The target was a STAS domain-containing protein from Ignavibacteriota.

Target sequence: MRAVIENFEKLLVNDIVIEVVNLTRATHNEADQLKKNLDASIENNEKKIIVDLSHCEFIDPTFLGVLVLALKSIAKIGGDIRLVKPDQTLKDLTGKNGTLNVFNIYESVNEAVKSFEIKGDQNYYLGNGAPLLI

Starting nanobody binder, numbered sequentially along the chain: EVQLVESGGGVVQPGGSLRLSCAASGFTFSNDVEAWYRQAAGIERELIASIILGDLIIYVDSVKGRFTISRDNSENTMYLQMNSLRAEDTGLYYCARHDLDDVSGEYWGQGTLVTVSS

Modelled complex:
């Protein structure tokens, strides 16, 4: 048996699923596994998902497409996918005009977890009022 | 069986315009990611524009405001409208597609050459 660093790691904090992306380069090569993981969580009625992109220094359009597709799917069950922002080298994705603006994005896992614990109209507070083009 | 064929490349003066086409066969647009890449001499292929899920559009900074990516589902064709062309836009332009419901790999066209020179 060999020790292998998993490309994706699933953590649970209460009812929050955290999908940790252990990839410096998140591309189409790994997108299928991400899709399987997120689909499984959504089919299991997991409504609070965090995808931790903090290790990513590159994300291609296919990997982004999987994230967006999953966001649309989880919305149908009343859930949300929230992100931990990628490495600073990808700041253009997370900026005001960035592609990831459809998501609620946080600086750390702790901040993303706290975002699900803050009640009231958090959808209004978090700034992307119609993230799914609804 | 999936094929992508680019066309519309050519020689144009700085400030000019070209419209590239990427005709697709063997599939219809669905949950997919389409993109245009370019490759200048001696440089690795770089993303320039993408349509994600038929909806979200990405441009790299060097082409924003000058290039427009679009698709026509009735013609199974993706387009790249290139305006205000510059010498640094010279290169071989490739279209690419990835089906998110079938992640068996990328599909690429053969490329169409764009030359911007006086």
């Amino acid at each position: 048996m060999r020790a292998v660093i998993e490309n994706f790691e699933k953590l649970l904090v209460n009812d929050i699923v955290i999908e940790v992306v252990n990839l410096t380069r998140a591309t189409h090569n790994e997108a299928d596994q991400l899709k399987k993981n997120l689909d499984a969580s959504i089919e299991n009625n997991e409504k609070k998902i965090i995808v931790d992109l903090s290790h990513c220094e590159f994300i291609d359009p296919t990997f982004l497409g999987v994230l967006v597709l999953a966001l649309k799917s989880i919305a149908k069950i009343g859930g949300d996918i929230r992100l931990v922002k990628p490495d600073q080298t990808l700041k253009d994705l997370t900026g005001k005009n960035g592609t990831l603006n459809v998501f609620n994005i946080y600086e750390s896992v702790n901040e993303a977890v706290k975002s699900f614990e803050i009640k009231g109209d958090q959808n209004y507070y978090l700034g992307n009022g119609a993230p799914l083009l609804i | 069986e999936v094929q992508l064929v680019e066309s519309g490349g050519g020689v144009v003066q700085p400030g000019g315009s070209l419209r590239l086409s990427c005709a697709a066969s063997g599939f219809t647009f669905s949950n997919d990611v389409e993109a245009w890449y370019r490759q200048a001499a001696g440089i690795e292929r770089e993303l320039i524009a993408s349509i994600i899920l038929g909806d979200l559009i990405i441009y790299v900074d060097s082409v924003k405001g000058r290039f427009t990516i679009s698709r026509d589902n009735s013609e199974n064709t993706m387009y790249l409208q290139m305006n205000s062309l510059r010498a640094e836009d010279t290169g071989l332009y490739y279209c690419a597609r990835h089906d998110l419901d079938d992640v068996s790999g990328e599909y690429w066209g053969q490329g169409t050459l764009v030359t911007v020179s006086s």

All structures and binding effects described here were computed rather than measured.

The first design changed binder valine 33 to isoleucine in CDR1 and isoleucine 58 to leucine in CDR2. The original residues touched target Pro61 and Thr99, respectively. The predicted binding outlook was neutral, and the starting nanobody remained the reference, the best design so far. In an altered pose, Ile33 met target Val68 and Val102, and Leu58 met target Val102, Gln122 and Tyr124, apparently an even exchange of contacts.

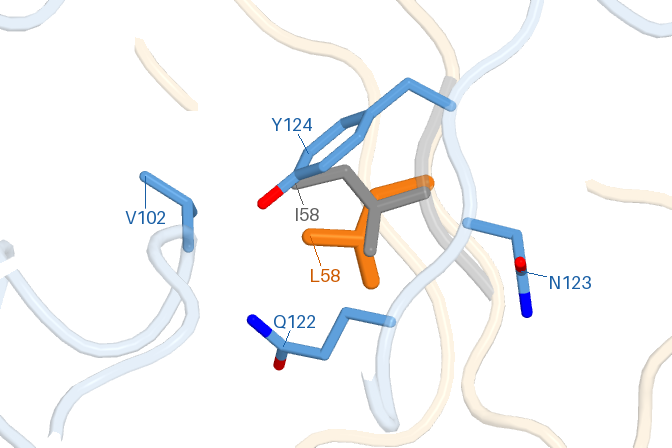
Isoleucine 58 to leucine, with the old binder laid onto the new pose, the old side chain gray, the new one orange, and target Val102, Gln122, Asn123 and Tyr124 blue. Only one of the repeated predictions is pictured each time, with dashes for its possible hydrogen bonds; a bond that most other predictions lack is treated as absent in the text.

Binder isoleucine 52 to glycine in CDR2 was paired with leucine 100 to isoleucine in CDR3. Ile52 had rested against target Pro61 and Leu64, and Leu100 against target Gly65. These mutations were expected to lower affinity sharply. No reliable pose emerged. Lost hydrophobic bulk at position 52 or altered branching at position 100 could have been responsible.

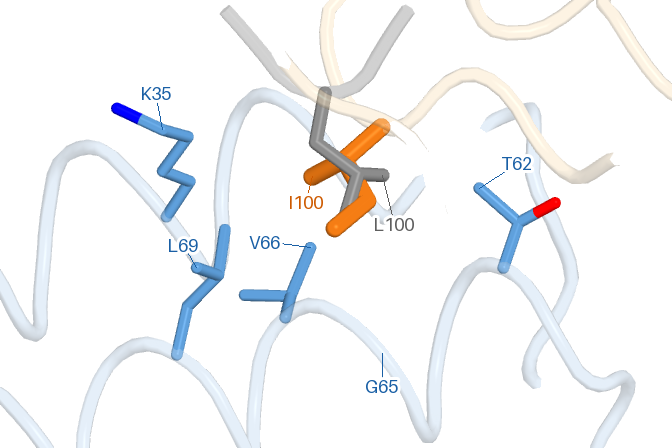
Leucine 100 to isoleucine, with target Lys35, Thr62, Gly65, Val66 and Leu69.

The next design changed binder aspartate 55 to glutamate in CDR2 and valine 103 to leucine in CDR3. Asp55 had formed a salt bridge with target Lys72, while Val103 touched target Asp32. Put simply, the pair was predicted to make the binder stick more tightly, and this design became the reference. Glu55 kept the salt bridge, Leu103 reached target Ala31, Asp32, Lys35 and Val66, and binder Leu56 gained contact with target Thr99. Leucine plausibly filled the space between helices better, although neither mutation was tested alone.

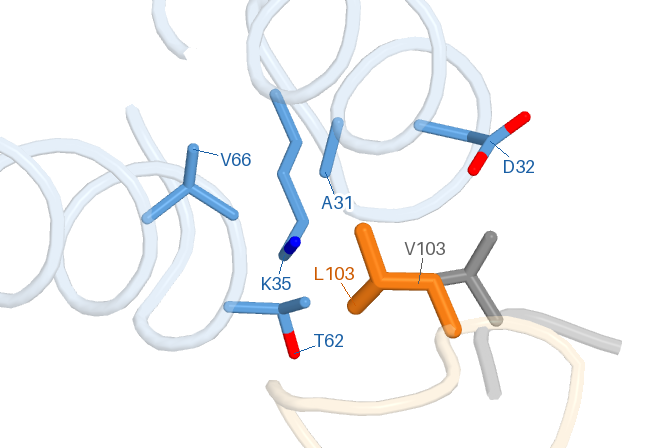
Valine 103 to leucine, with target Ala31, Asp32, Lys35, Thr62 and Val66.

In binder CDR2, serine 50 to tyrosine was combined with leucine 56 to phenylalanine. Ser50 had contacted target Pro61, and Leu56 target Val68, Thr99 and Val102. Against the reference, the result was predicted to be a poorer binder. Tyr50 met target Leu64 instead, Phe56 lacked the Thr99 contact, and binder Leu53 picked up target Lys72. The aromatic rings may have been too bulky to preserve the earlier fit.

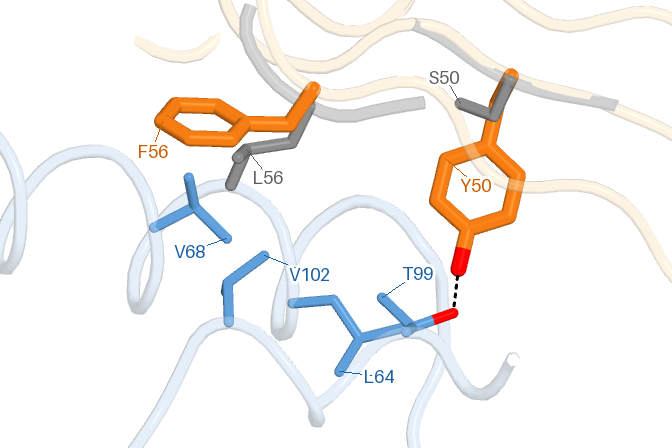
Serine 50 to tyrosine and leucine 56 to phenylalanine, with the old binder laid onto the new pose beside target Leu64, Val68, Thr99 and Val102.

Binder serine 30 to glutamate in CDR1 accompanied isoleucine 57 to proline in CDR2. Ser30 had no consistent target contact, and Ile57 only grazed target Thr99. Of the two designs, the better predicted binder was the variant, which became the reference. Neither new residue added a contact, but binder Ile52 gained target Gly65 and Val68, while binder Leu103 lost target Val66. Proline restricts the backbone and may have shaped CDR2 favorably, though a contribution from glutamate could not be excluded.

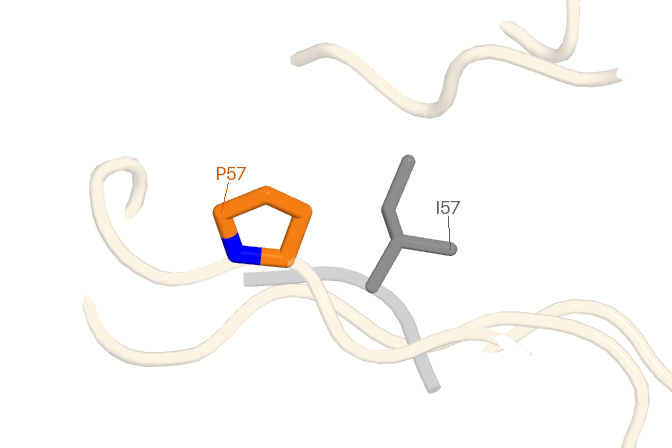
Isoleucine 57 to proline, with no target residue near enough to be drawn.

Binder serine 50 to valine altered a CDR2 residue lying against target Pro61. The computed binding outlook was negative. Val50 still touched Pro61, but binder Ile58 lost that contact and binder His98 lost target Thr62. The branched side chain may have displaced its neighbors, outweighing any benefit from separating the like charges of binder Asp61 and target Asp92.

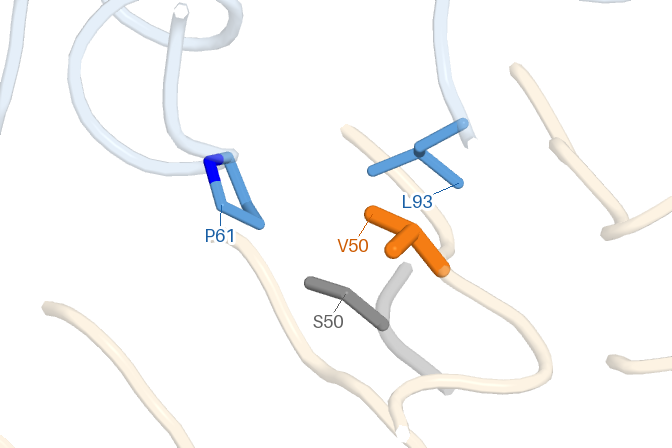
Serine 50 to valine, with target Pro61 and Leu93.

Another CDR2 design changed binder isoleucine 52 to tryptophan and leucine 56 to valine. Ile52 had covered target Leu64, Gly65 and Val68, and Leu56 target Val68, Thr99 and Val102. The combination was expected to reduce affinity greatly. The binder could not be placed with confidence. Tryptophan may have crowded the helix, or the shorter valine may have left a gap.

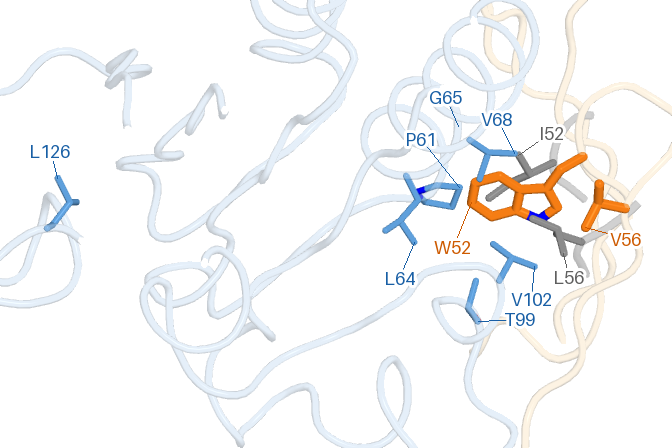
Isoleucine 52 to tryptophan and leucine 56 to valine, with target residues including Leu64, Gly65, Val68, Thr99 and Val102.

Binder leucine 53 to glycine removed a CDR2 side chain that lay against target Val68 and Lys72. In short, the modelled binder stuck far less tightly. Its pose was uncertain, but lost nonpolar contact and a more flexible loop were both plausible causes.

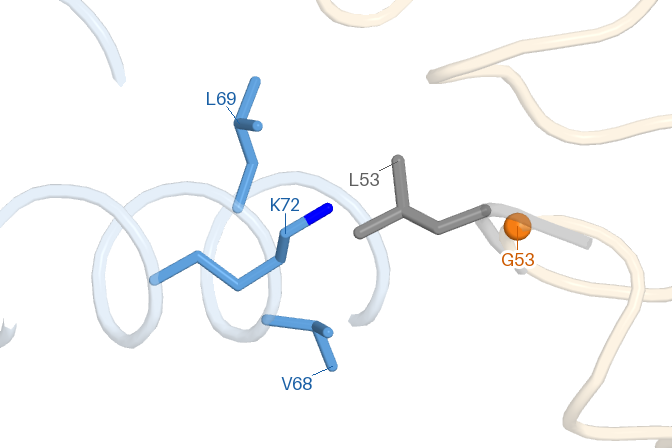
Leucine 53 to glycine, with target Val68, Leu69 and Lys72.

Binder leucine 100 to phenylalanine replaced the CDR3 residue covering target Gly65 and Leu69. Relative to the reference, this was predicted to leave a much poorer binder. Phe100 kept both contacts and added target Thr62 and Val66, while binder Asn31 lost target Leu69. Glycine leaves a shallow hollow on a helix, and the rigid ring may have fitted it poorly despite touching more residues.

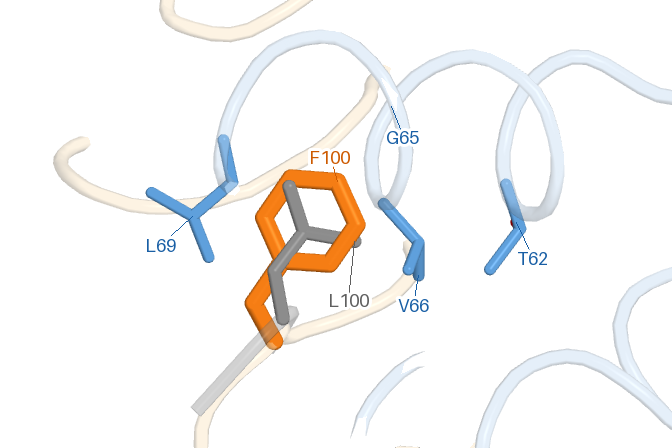
Leucine 100 to phenylalanine, with target Thr62, Gly65, Val66 and Leu69.

In CDR1, binder asparagine 31 to threonine changed a residue resting on target Leu69. Of the two designs, the reference was by far the better predicted binder. Thr31 only brushed Leu69, binder Leu56 lost target Thr99, and binder His98 lost target Thr62. The shorter, branched side chain may have disturbed how all three loops sat on the target.

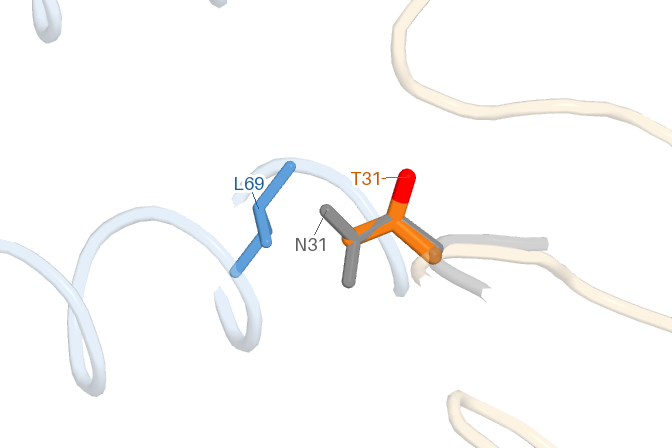
Asparagine 31 to threonine, with target Leu69.

Binder leucine 100 to glycine removed the CDR3 side chain over target Gly65 and Leu69. The predicted binding outlook was strongly negative, and no dependable pose was obtained. Together with the phenylalanine result, this suggested that the site needed hydrophobic bulk of a particular size and shape.

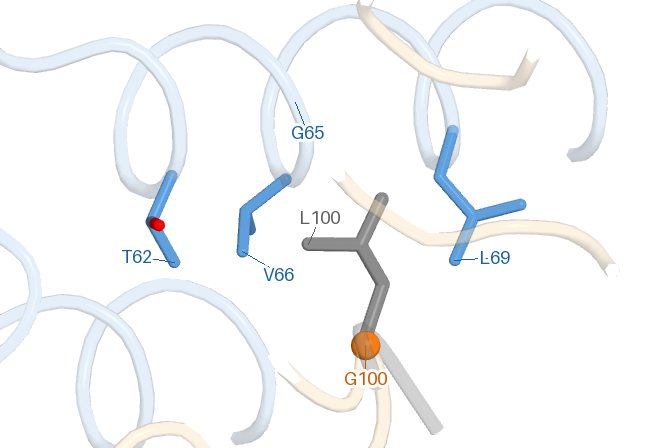
Leucine 100 to glycine, laid onto the earlier pose, with target Thr62, Gly65, Val66 and Leu69.

Binder histidine 98 to glutamine changed a CDR3 residue that touched target His28 and Thr62. The mutation was expected to raise affinity and was carried into the reference. Gln98 retained only the Thr62 contact, while binder Leu103 regained target Val66. A flexible polar side chain in place of the ring may have let CDR3 settle more closely.

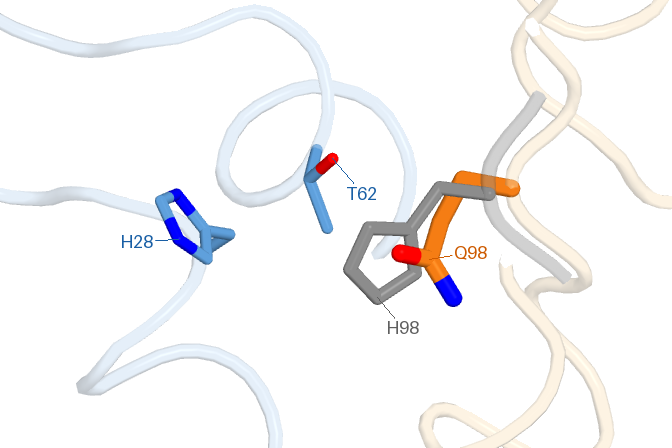
Histidine 98 to glutamine, with target His28 and Thr62.

Binder leucine 56 to arginine was then combined with leucine 100 to phenylalanine. Leu56 had contacted target Val68, Thr99 and Val102, and Leu100 target Gly65 and Leu69. Put simply, this binder was predicted to stick far less tightly. No trustworthy pose was found. Arginine's charge probably suited the largely nonpolar patch poorly, but Phe100 had already been very unfavorable alone, so arginine's effect remained unresolved.

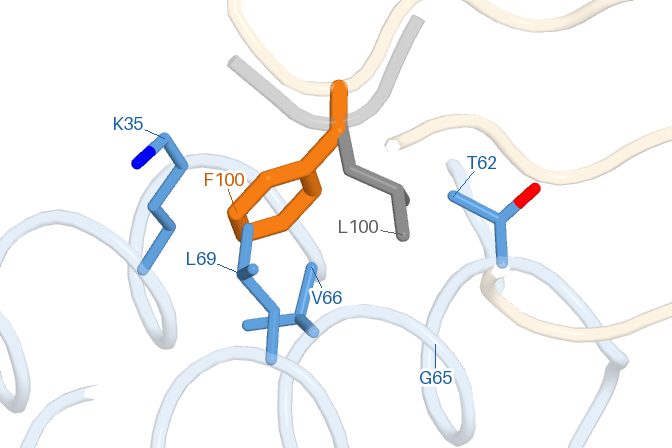
Leucine 100 to phenylalanine, laid onto the earlier pose, with target Lys35, Thr62, Gly65, Val66 and Leu69.

Binder leucine 53 to tryptophan in CDR2 came with aspartate 101 to tyrosine in CDR3. Leu53 had rested on target Val68, while Asp101 only skimmed target Lys35 and Leu69. Against the reference, the pair was predicted to give a far poorer binder. The pose was too uncertain to assign contacts, though either large ring could have obstructed the approach to the helix.

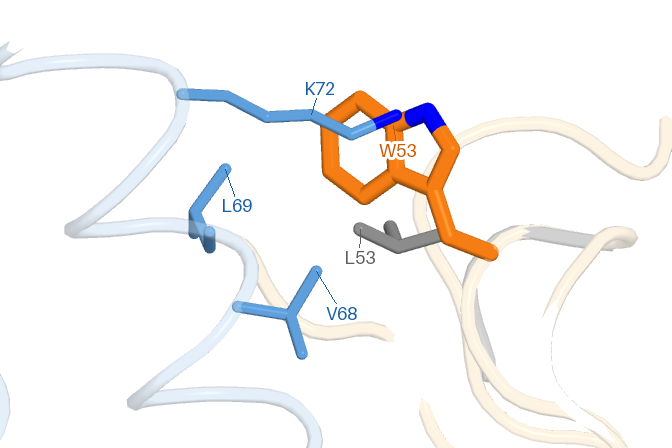
Leucine 53 to tryptophan, with target Val68, Leu69 and Lys72.

Within CDR3, binder aspartate 101 to glycine was paired with leucine 103 to aspartate. Asp101 had grazed target Lys35 and Leu69, whereas Leu103 nestled among target Ala31, Asp32, Lys35 and Val66. Between variant and reference, the better predicted binder was the reference. Gly101 only brushed Lys35, and Asp103 made no consistent contact. Binder Asp102 gained a salt bridge with target Lys35, and binder Leu56 reached target Leu126. These gains apparently did not offset the lost leucine packing, possible repulsion from target Asp32, or added loop flexibility.

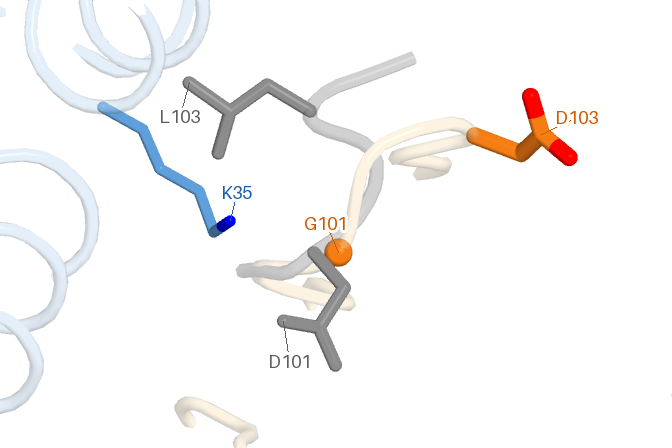
Aspartate 101 to glycine and leucine 103 to aspartate, with the old binder laid onto the new pose beside target Lys35.

Binder leucine 53 to phenylalanine changed the CDR2 residue touching target Val68. The modelled binding outlook was negative. Phe53 spread across target Val68, Leu69 and Lys72, but binder Glu55 lost its salt bridge to Lys72 and binder Leu100 lost Leu69. The ring seemed to gain its contacts at its neighbors' expense.

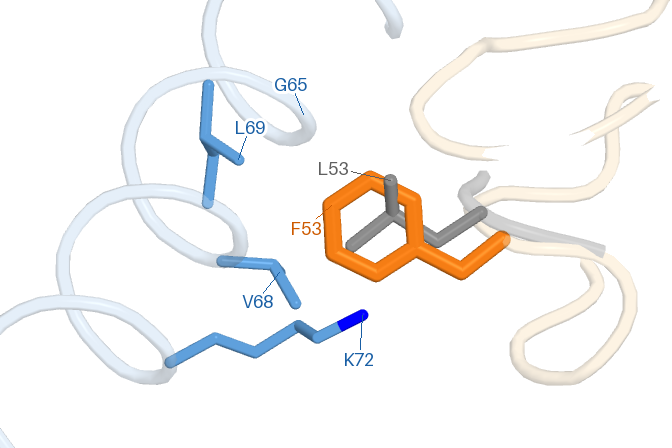
Leucine 53 to phenylalanine, with target Gly65, Val68, Leu69 and Lys72.

The best design overall carried serine 30 to glutamate, aspartate 55 to glutamate, isoleucine 57 to proline, histidine 98 to glutamine and valine 103 to leucine. It was predicted to bind far better than the starting nanobody, with a confidently modelled interface.

Final binder sequence: EVQLVESGGGVVQPGGSLRLSCAASGFTFENDVEAWYRQAAGIERELIASIILGELPIYVDSVKGRFTISRDNSENTMYLQMNSLRAEDTGLYYCARQDLDDLSGEYWGQGTLVTVSS

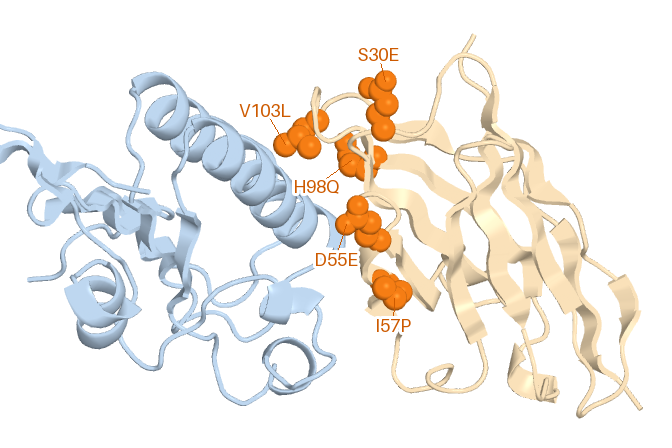
The whole final complex, with the target pale blue, the binder pale orange and side chains that differ from the start as orange spheres.

The predictions favored medium-sized aliphatic side chains along the target helix spanning Pro61 to Lys72. Binder Ile52, Leu53 and Leu100 covered target Leu64, Gly65, Val68 and Leu69. Binder Leu56 extended this patch to target Thr99 and Val102, and binder Leu103 bridged target Val66 and the helix bearing Ala31 and Lys35. Around this core, the favored binder residues were polar: Glu55 opposite target Lys72, Gln98 at target Thr62 and Asn31 at target Leu69. Target Pro61 was best accommodated by the small binder Ser50, flanked by Val33, Leu47 and Ile58. Binder Glu30 and Pro57 were favored as a pair, despite little direct contact.

The predictions disfavored designs with aromatic rings at binder positions 50, 52, 53, 56 or 100, glycine at 52, 53 or 100, charge at 56 or 103, or branching next to the backbone at 31 or 50, although several of these mutations were tested only in pairs. The clearest evidence came from positions 53 and 100, where leucine was predicted to bind better than both glycine and phenylalanine.